How Mutations Change a Nanobody's Modelled Grip on a Fibronectin Type-III Domain

The target is a fibronectin type-III domain-containing protein from Cyclorrhapha, and the binder is a nanobody; residues in each are numbered straight along the chain shown.

Target sequence: VPSQPSNFRATDIGETAVTLQWSRPTHSSENIVHYELYWNDTYANQDHHKRISNTESYTLDGLYPDTLYYIWLAARSQRGEGATTPPIPVRTKQYGKHF
Starting nanobody: QVQLVESGGGPVEAGGSLRLSCAASGRTSDILFLAWFRQAPGKEREFLSVLVLKLDYISIADSVKGRFTMSRDPAKITVYLQMNGLKPEDTAVYYCAAISERGVTGSLDEDNFDDWGQGTQVTVSS

This is the structural model for those sequences.
Amino acid sequence: VPSQPSNFRATDIGETAVTLQWSRPTHSSENIVHYELYWNDTYANQDHHKRISNTESYTLDGLYPDTLYYIWLAARSQRGEGATTPPIPVRTKQYGKHF
Amino acid sequence: QVQLVESGGGPVEAGGSLRLSCAASGRTSDILFLAWFRQAPGKEREFLSVLVLKLDYISIADSVKGRFTMSRDPAKITVYLQMNGLKPEDTAVYYCAAISERGVTGSLDEDNFDDWGQGTQVTVSS
Repeated sequence: VPSQPSNFRATDIGETAVTLQWSRPTHSSENIVHYELYWNDTYANQDHHKRISNTESYTLDGLYPDTLYYIWLAARSQRGEGATTPPIPVRTKQYGKHF
Repeated sequence: QVQLVESGGGPVEAGGSLRLSCAASGRTSDILFLAWFRQAPGKEREFLSVLVLKLDYISIADSVKGRFTMSRDPAKITVYLQMNGLKPEDTAVYYCAAISERGVTGSLDEDNFDDWGQGTQVTVSS
């Protein structure tokens, strides 16, 4: 199975959406067929999952504003799901607020 | 403020074991992540492991997986790094670090860790 994806991070944090970027696993000998994205909604204390295509960027939407999420990612090959990244912490922005 | 104090370092022979501790005090209810790093002389600081407190989730770097294990004391904000099969290249200052709510930036880069301990020296002789 694949090793963890590299350099997993949020690059654009909005009020209800977060753009995530990463690189394919370093020194992977396996063909990546897609990725498995996981997040924990700390407001509802619920885990979520979505299978995403074989890309290196994804915009996760449908999020609550001003909410802390933990997000982690694994690559998947024909042999199964590989190692996950450590969860990264992301807080979505407050809706429409500035002082 | 969060204060972090490492202990348990010292000299050890190659093949030996050490258990490092990191005790957190102060505003510990704000801590989201506790991590271990190390820095060998003349090298960049290296991530070793992280505990995500809310999820009770531990991740450990591939470079030390199988030799190092992270754990926590459930009764207090104390984390441990058990180091087995130590080699001379493990010689470094070992640091405990924390991300609190103010350090949430969408990555686990070392620059995002708000609080750091003073470090504990581990010296592995051949």

Both the structures and the binding outcomes below are computed predictions, not yet tested by experiment.

1. What happens if the starting nanobody, our current lead, takes T105M + G106I + L108I, all in CDR3? T105 only grazes the target's I13 and P89, G106 shares backbone hydrogen bonds with the target's A10 and P89, and L108 rests on the target's P86. The modelled interface deteriorates sharply, so the lead stays as it is. None of the three new side chains settles into a reliable position. Bulk at G106, where there was no side chain, may be part of the trouble, but the three mutations cannot be separated here.

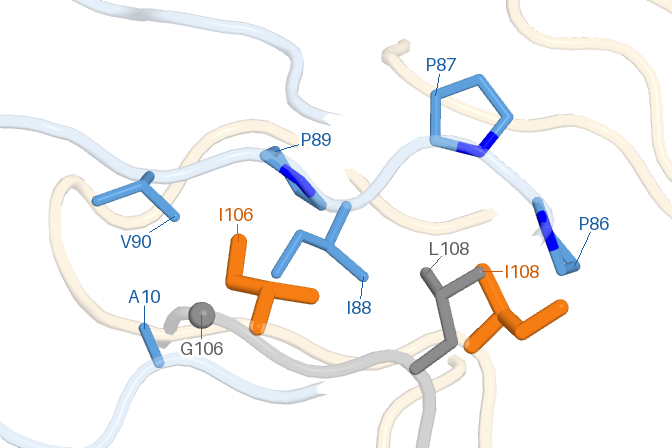
G106I and L108I near the target's A10, P86 and P89, with the old side chains in gray, the new ones in orange and the target's residues in blue. Each close-up shows one of several predicted models, with close polar atoms joined by dashes; only those that persist from model to model count as bonds in the text.

2. Does the lysine at position 54 matter? The next design makes K54S in CDR2, where the lysine lies against the target's Y70. The modelled interface holds about level, and the mutation is not carried forward. S54 only brushes Y70, while the binder's framework residue F47 now rests on the target's P86. Perhaps the lysine's contact was worth little to begin with.

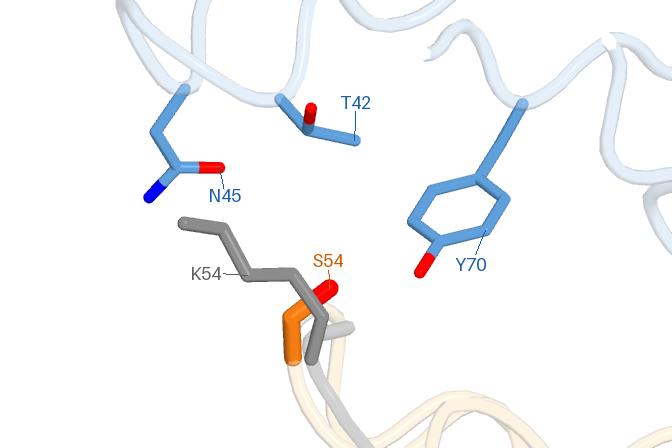
K54S beside the target's T42, N45 and Y70.

3. What if a CDR2 tyrosine becomes an arginine? In Y57R, the old side chain hydrogen-bonds to the target's T84 and sits against its P87. The modelled interface improves, and Y57R joins the current lead. R57 gives up T84 but keeps P87 and reaches the target's W72. Elsewhere, F47 meets P86 and D62 hydrogen-bonds to the target's Q4, while L32 lets go of L68. A likely reason is that a long, positively charged side chain pairs well with an aromatic ring like that of W72.

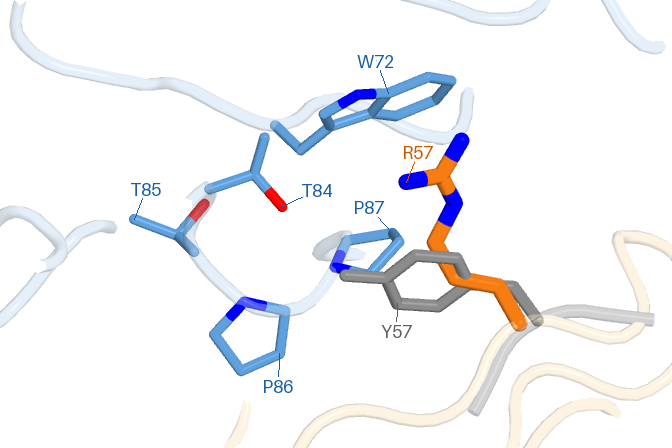
Y57R near the target's W72, T84 and P87.

4. Can a larger, aromatic side chain serve at position 108? The design is L108F in CDR3, where the leucine covers the target's P86. The modelled interface deteriorates, and the leucine stays. Yet F108 still covers P86, so the contacts do not tell us why.

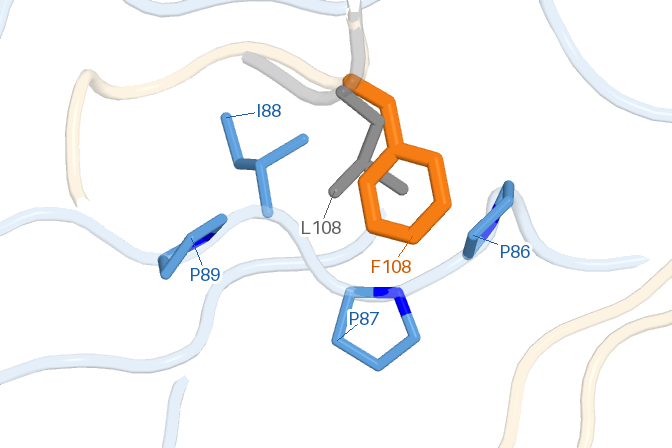
L108F beside the target's P86, P87 and P89.

5. How much room is there at position 52? V52W puts a tryptophan in CDR2 where a valine touches the target's Y70 and P87. The modelled interface deteriorates sharply, and the current lead is unchanged. W52 has no dependable placement in the model; its size is the likeliest culprit.

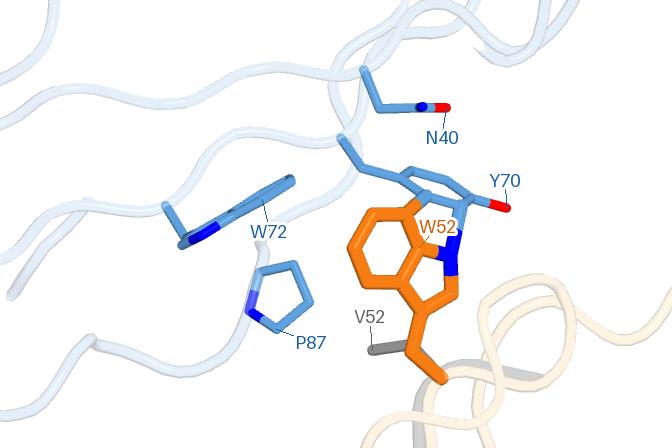
V52W near the target's N40, Y70, W72 and P87.

6. What does position 106 make of a tyrosine? G106Y changes only the CDR3 glycine whose backbone hydrogen-bonds with the backbones of the target's A10 and P89. The modelled interface deteriorates sharply, and the glycine stays. Y106 finds no trustworthy position. This time the mutation stands alone, so the loss is its own, and a plausible reading is that a large side chain cannot fit where the two backbones meet.

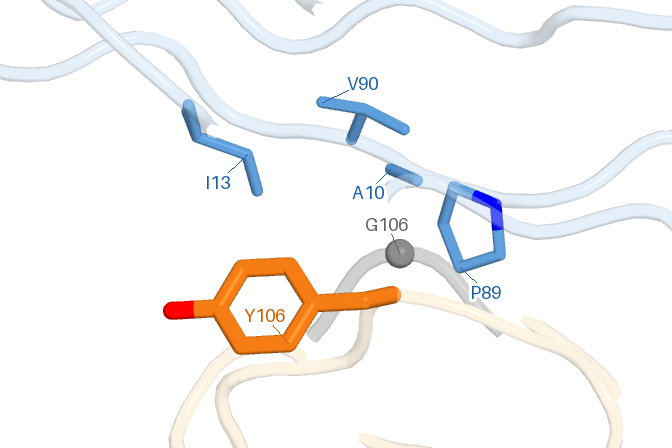
G106Y near the target's A10, I13, P89 and V90.

7. What if three contact residues change together? The design is R57M + E101Y + V104L. In the current lead, R57 touches the target's W72 and P87, E101 in CDR3 forms a salt bridge with the target's R91, and V104 nestles against the target's L68, P89, V90 and R91. The modelled interface deteriorates, and none of the three is kept. M57 holds both of its partners, but Y101 has no stable contact with the target, and L104 keeps only L68 and R91. Losing the attraction between opposite charges at E101 probably costs something, though the trio hides each share.

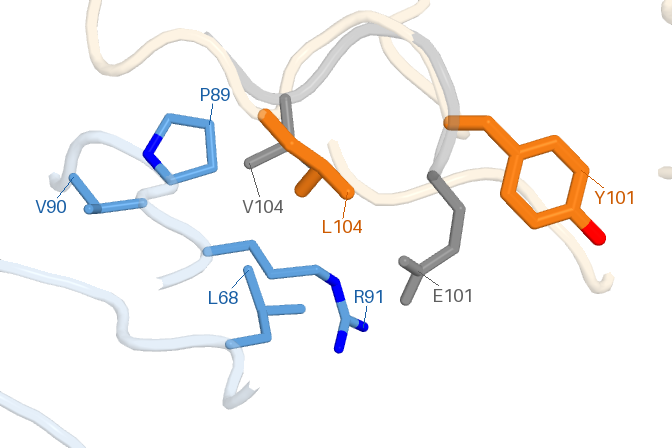
V104L and E101Y near the target's L68, P89, V90 and R91.

8. Can a proline meet a proline? S59P changes a CDR2 serine that sits on the target's P86. The modelled interface deteriorates, and the serine stays. P59 still sits on P86, but R57 loses P87 and D62 loses its hydrogen bond to Q4. Proline stiffens the backbone, which may disturb these neighbors.

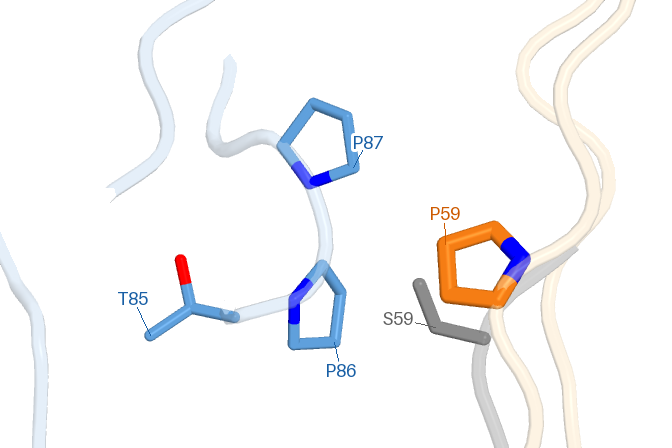
S59P beside the target's T85, P86 and P87.

9. Does a residue matter if it has no steady contact with the target? I99 in CDR3 is one, and I99L swaps it for a side chain of the same size but a different shape. The modelled interface improves greatly, and I99L joins Y57R in the current lead. L99 merely grazes the target's P89, far too little to account for such a gain. The cause may lie within the binder, but the contacts cannot show it.

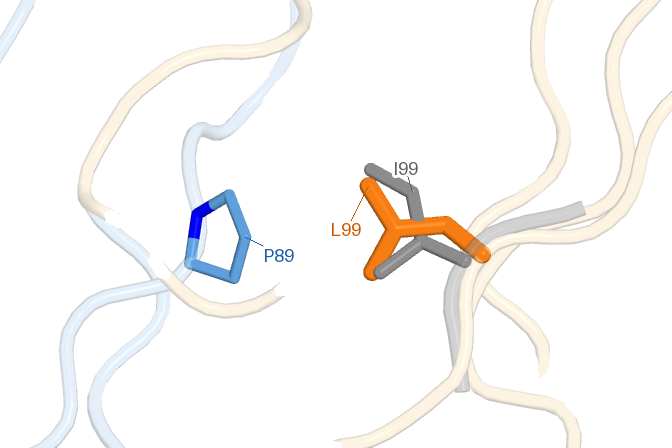
I99L near the target's P89.

10. Would a longer, more flexible side chain suit position 104? V104M replaces the CDR3 valine that touches the target's L68, P89, V90 and R91. The modelled interface deteriorates sharply, and the valine stays. M104 keeps P89 alone of the four. The compact valine presumably fills this spot better.

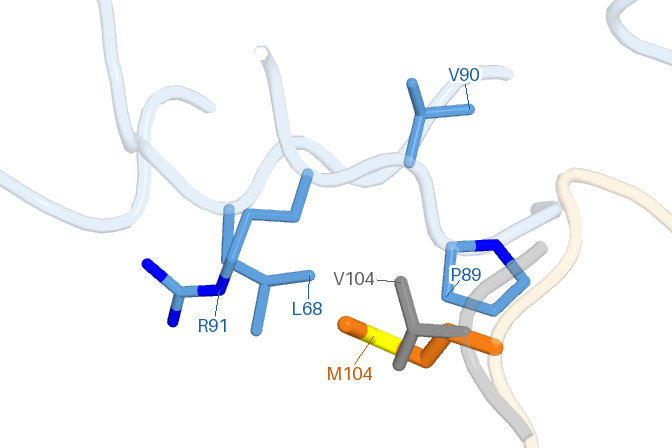
V104M near the target's L68, P89, V90 and R91.

11. What does a negative charge contribute at position 56? D56N removes it from a CDR2 residue with no steady contact with the target. The modelled interface stays much the same, and the mutation is set aside. N56 makes no steady contact either, so there is probably little nearby on the target for the charge to act on.

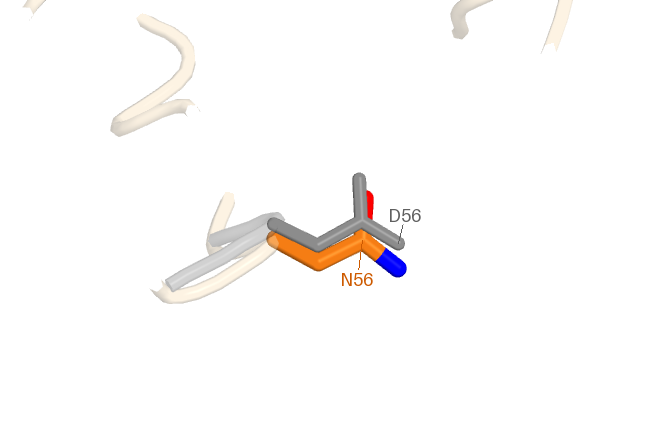
D56N, with no target residue close enough to be drawn.

12. Does K54S behave differently now that the current lead carries R57 and L99? K54 still leans on the target's Y70. The modelled interface again barely shifts, and the lysine stays. S54 skims Y70, as before, while L99 now makes a firmer contact with P89. The lysine seems dispensable in both settings.

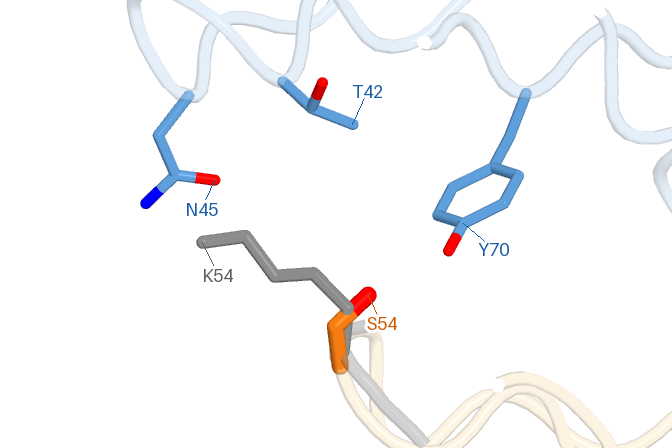
K54S on the newer lead, beside the target's T42, N45 and Y70.

13. And L108F, on this same lead? L108 still covers the target's P86. This time the modelled interface comes out about even, and the leucine is kept. F108 covers P86 too, although F33 and R57 each lose P87 and K54 loses Y70. Why the phenylalanine is tolerated better here than before, the contacts do not reveal.

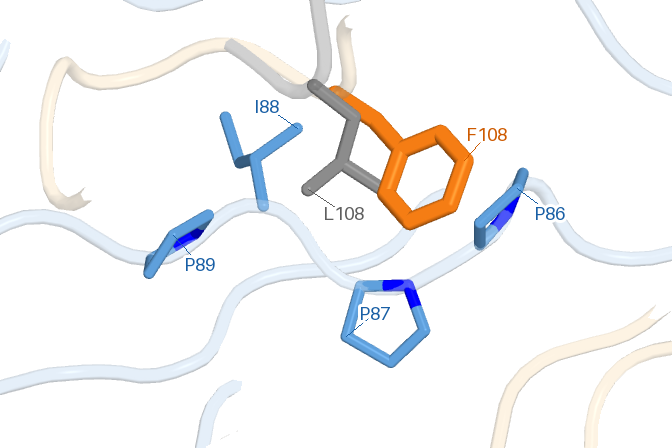
L108F on the newer lead, near the target's P86, P87 and P89.

14. What if a tyrosine in CDR1 comes with two alanines in CDR3? The design is F33Y + T105A + G106A. F33 lies on the target's Y70, P87 and P89, T105 grazes I13 and P89, and G106 keeps its backbone hydrogen bonds with A10 and P89. The modelled interface deteriorates sharply, and the lead stands. Y33 keeps all three partners and adds a hydrogen bond to the backbone of P87. A105 brushes P89 and V90. A106 touches A10 and keeps that backbone bond, but loses the one to P89. D62 also loses Q4, and V104 loses L68. Even a small side chain at 106 may be too much, though the mixture leaves that unproven.

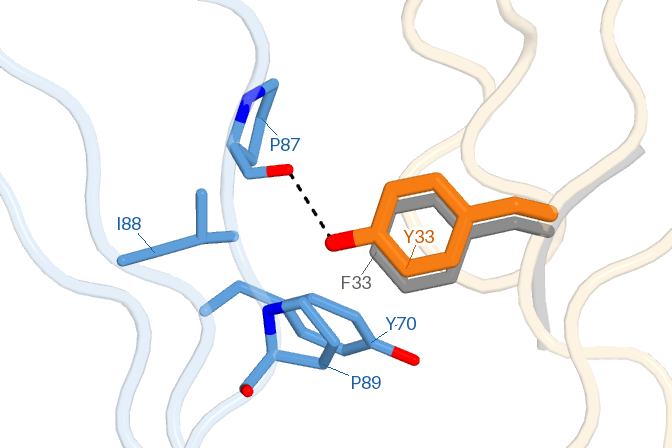
F33Y near the target's Y70, P87 and P89.

15. What do three CDR2 changes do together? The design is V52L + K54S + D56N. V52 touches the target's Y70 and P87, K54 leans on Y70, and D56 has no steady partner. The modelled interface improves, and all three join the current lead. L52 holds Y70 and P87, S54 grazes Y70, N56 stays without a partner, and L55 loses Y70. Since K54S and D56N each changed little alone on the previous lead, V52L, with its slightly larger greasy side chain, is the likelier source, but it was never tried by itself.

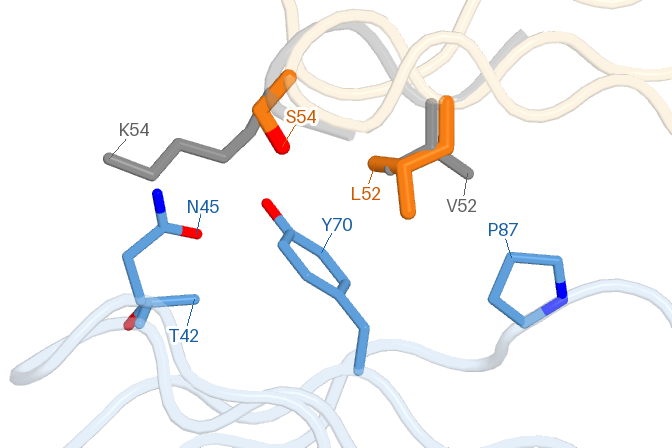
V52L and K54S near the target's N45, Y70 and P87.

16. What if R57S + V104A + G106F go in together? R57 touches the target's W72 and P87, V104 touches L68, P89, V90 and R91, and G106 hydrogen-bonds, backbone to backbone, with A10 and P89. The modelled interface deteriorates sharply, and the lead is unchanged. None of the new side chains has a reliable position. Two are smaller than before and one is much larger, so a poorer fit is likely, but the blame cannot be divided.

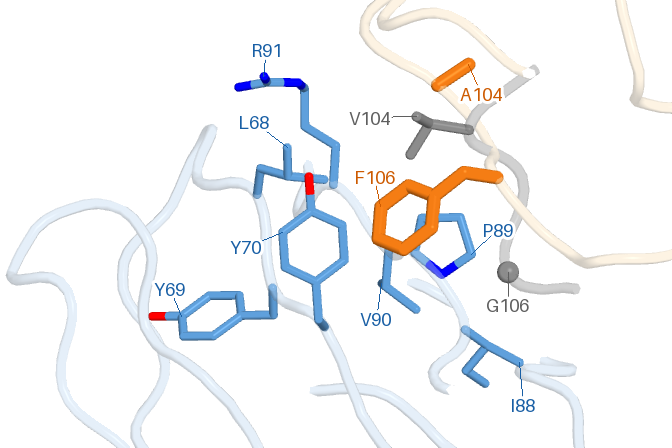
G106F and V104A, laid onto the earlier design's pose, near the target's L68, P89, V90 and R91.

The best design overall is therefore the starting nanobody with V52L + K54S + D56N + Y57R + I99L, and its modelled interface is far better than the one we began with.

Final nanobody: QVQLVESGGGPVEAGGSLRLSCAASGRTSDILFLAWFRQAPGKEREFLSVLLLSLNRISIADSVKGRFTMSRDPAKITVYLQMNGLKPEDTAVYYCAALSERGVTGSLDEDNFDDWGQGTQVTVSS

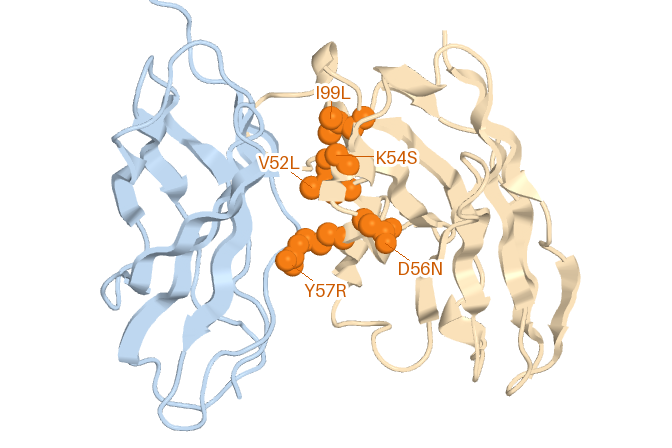
The whole complex, with the target in pale blue, the binder in pale orange and the side chains that differ from the start as orange spheres.

So what does this target want from a binder? The predictions favor greasy side chains against its prolines and aromatics: F33 on Y70, P87 and P89, L55 on N40 and W72, and L108 on P86 and P89. At 52, they favor a medium-sized one, probably leucine, and not tryptophan. At 104, keep the compact valine: methionine alone fares far worse, and leucine and alanine appear only in mixtures that lose. At 106, keep glycine; tyrosine alone is heavily penalized, and every mixture that fills this position does badly. At 57, arginine beats tyrosine beside W72 and P87. At 101, a negative charge facing R91 looks worth keeping, though it was only changed in company. At 59, serine on P86 is favored over proline. Positions 54 and 56 seem free to vary, and phenylalanine at 108 offers no gain. Finally, I99L is a reminder that a residue with hardly any contact with the target can still matter a great deal to the prediction.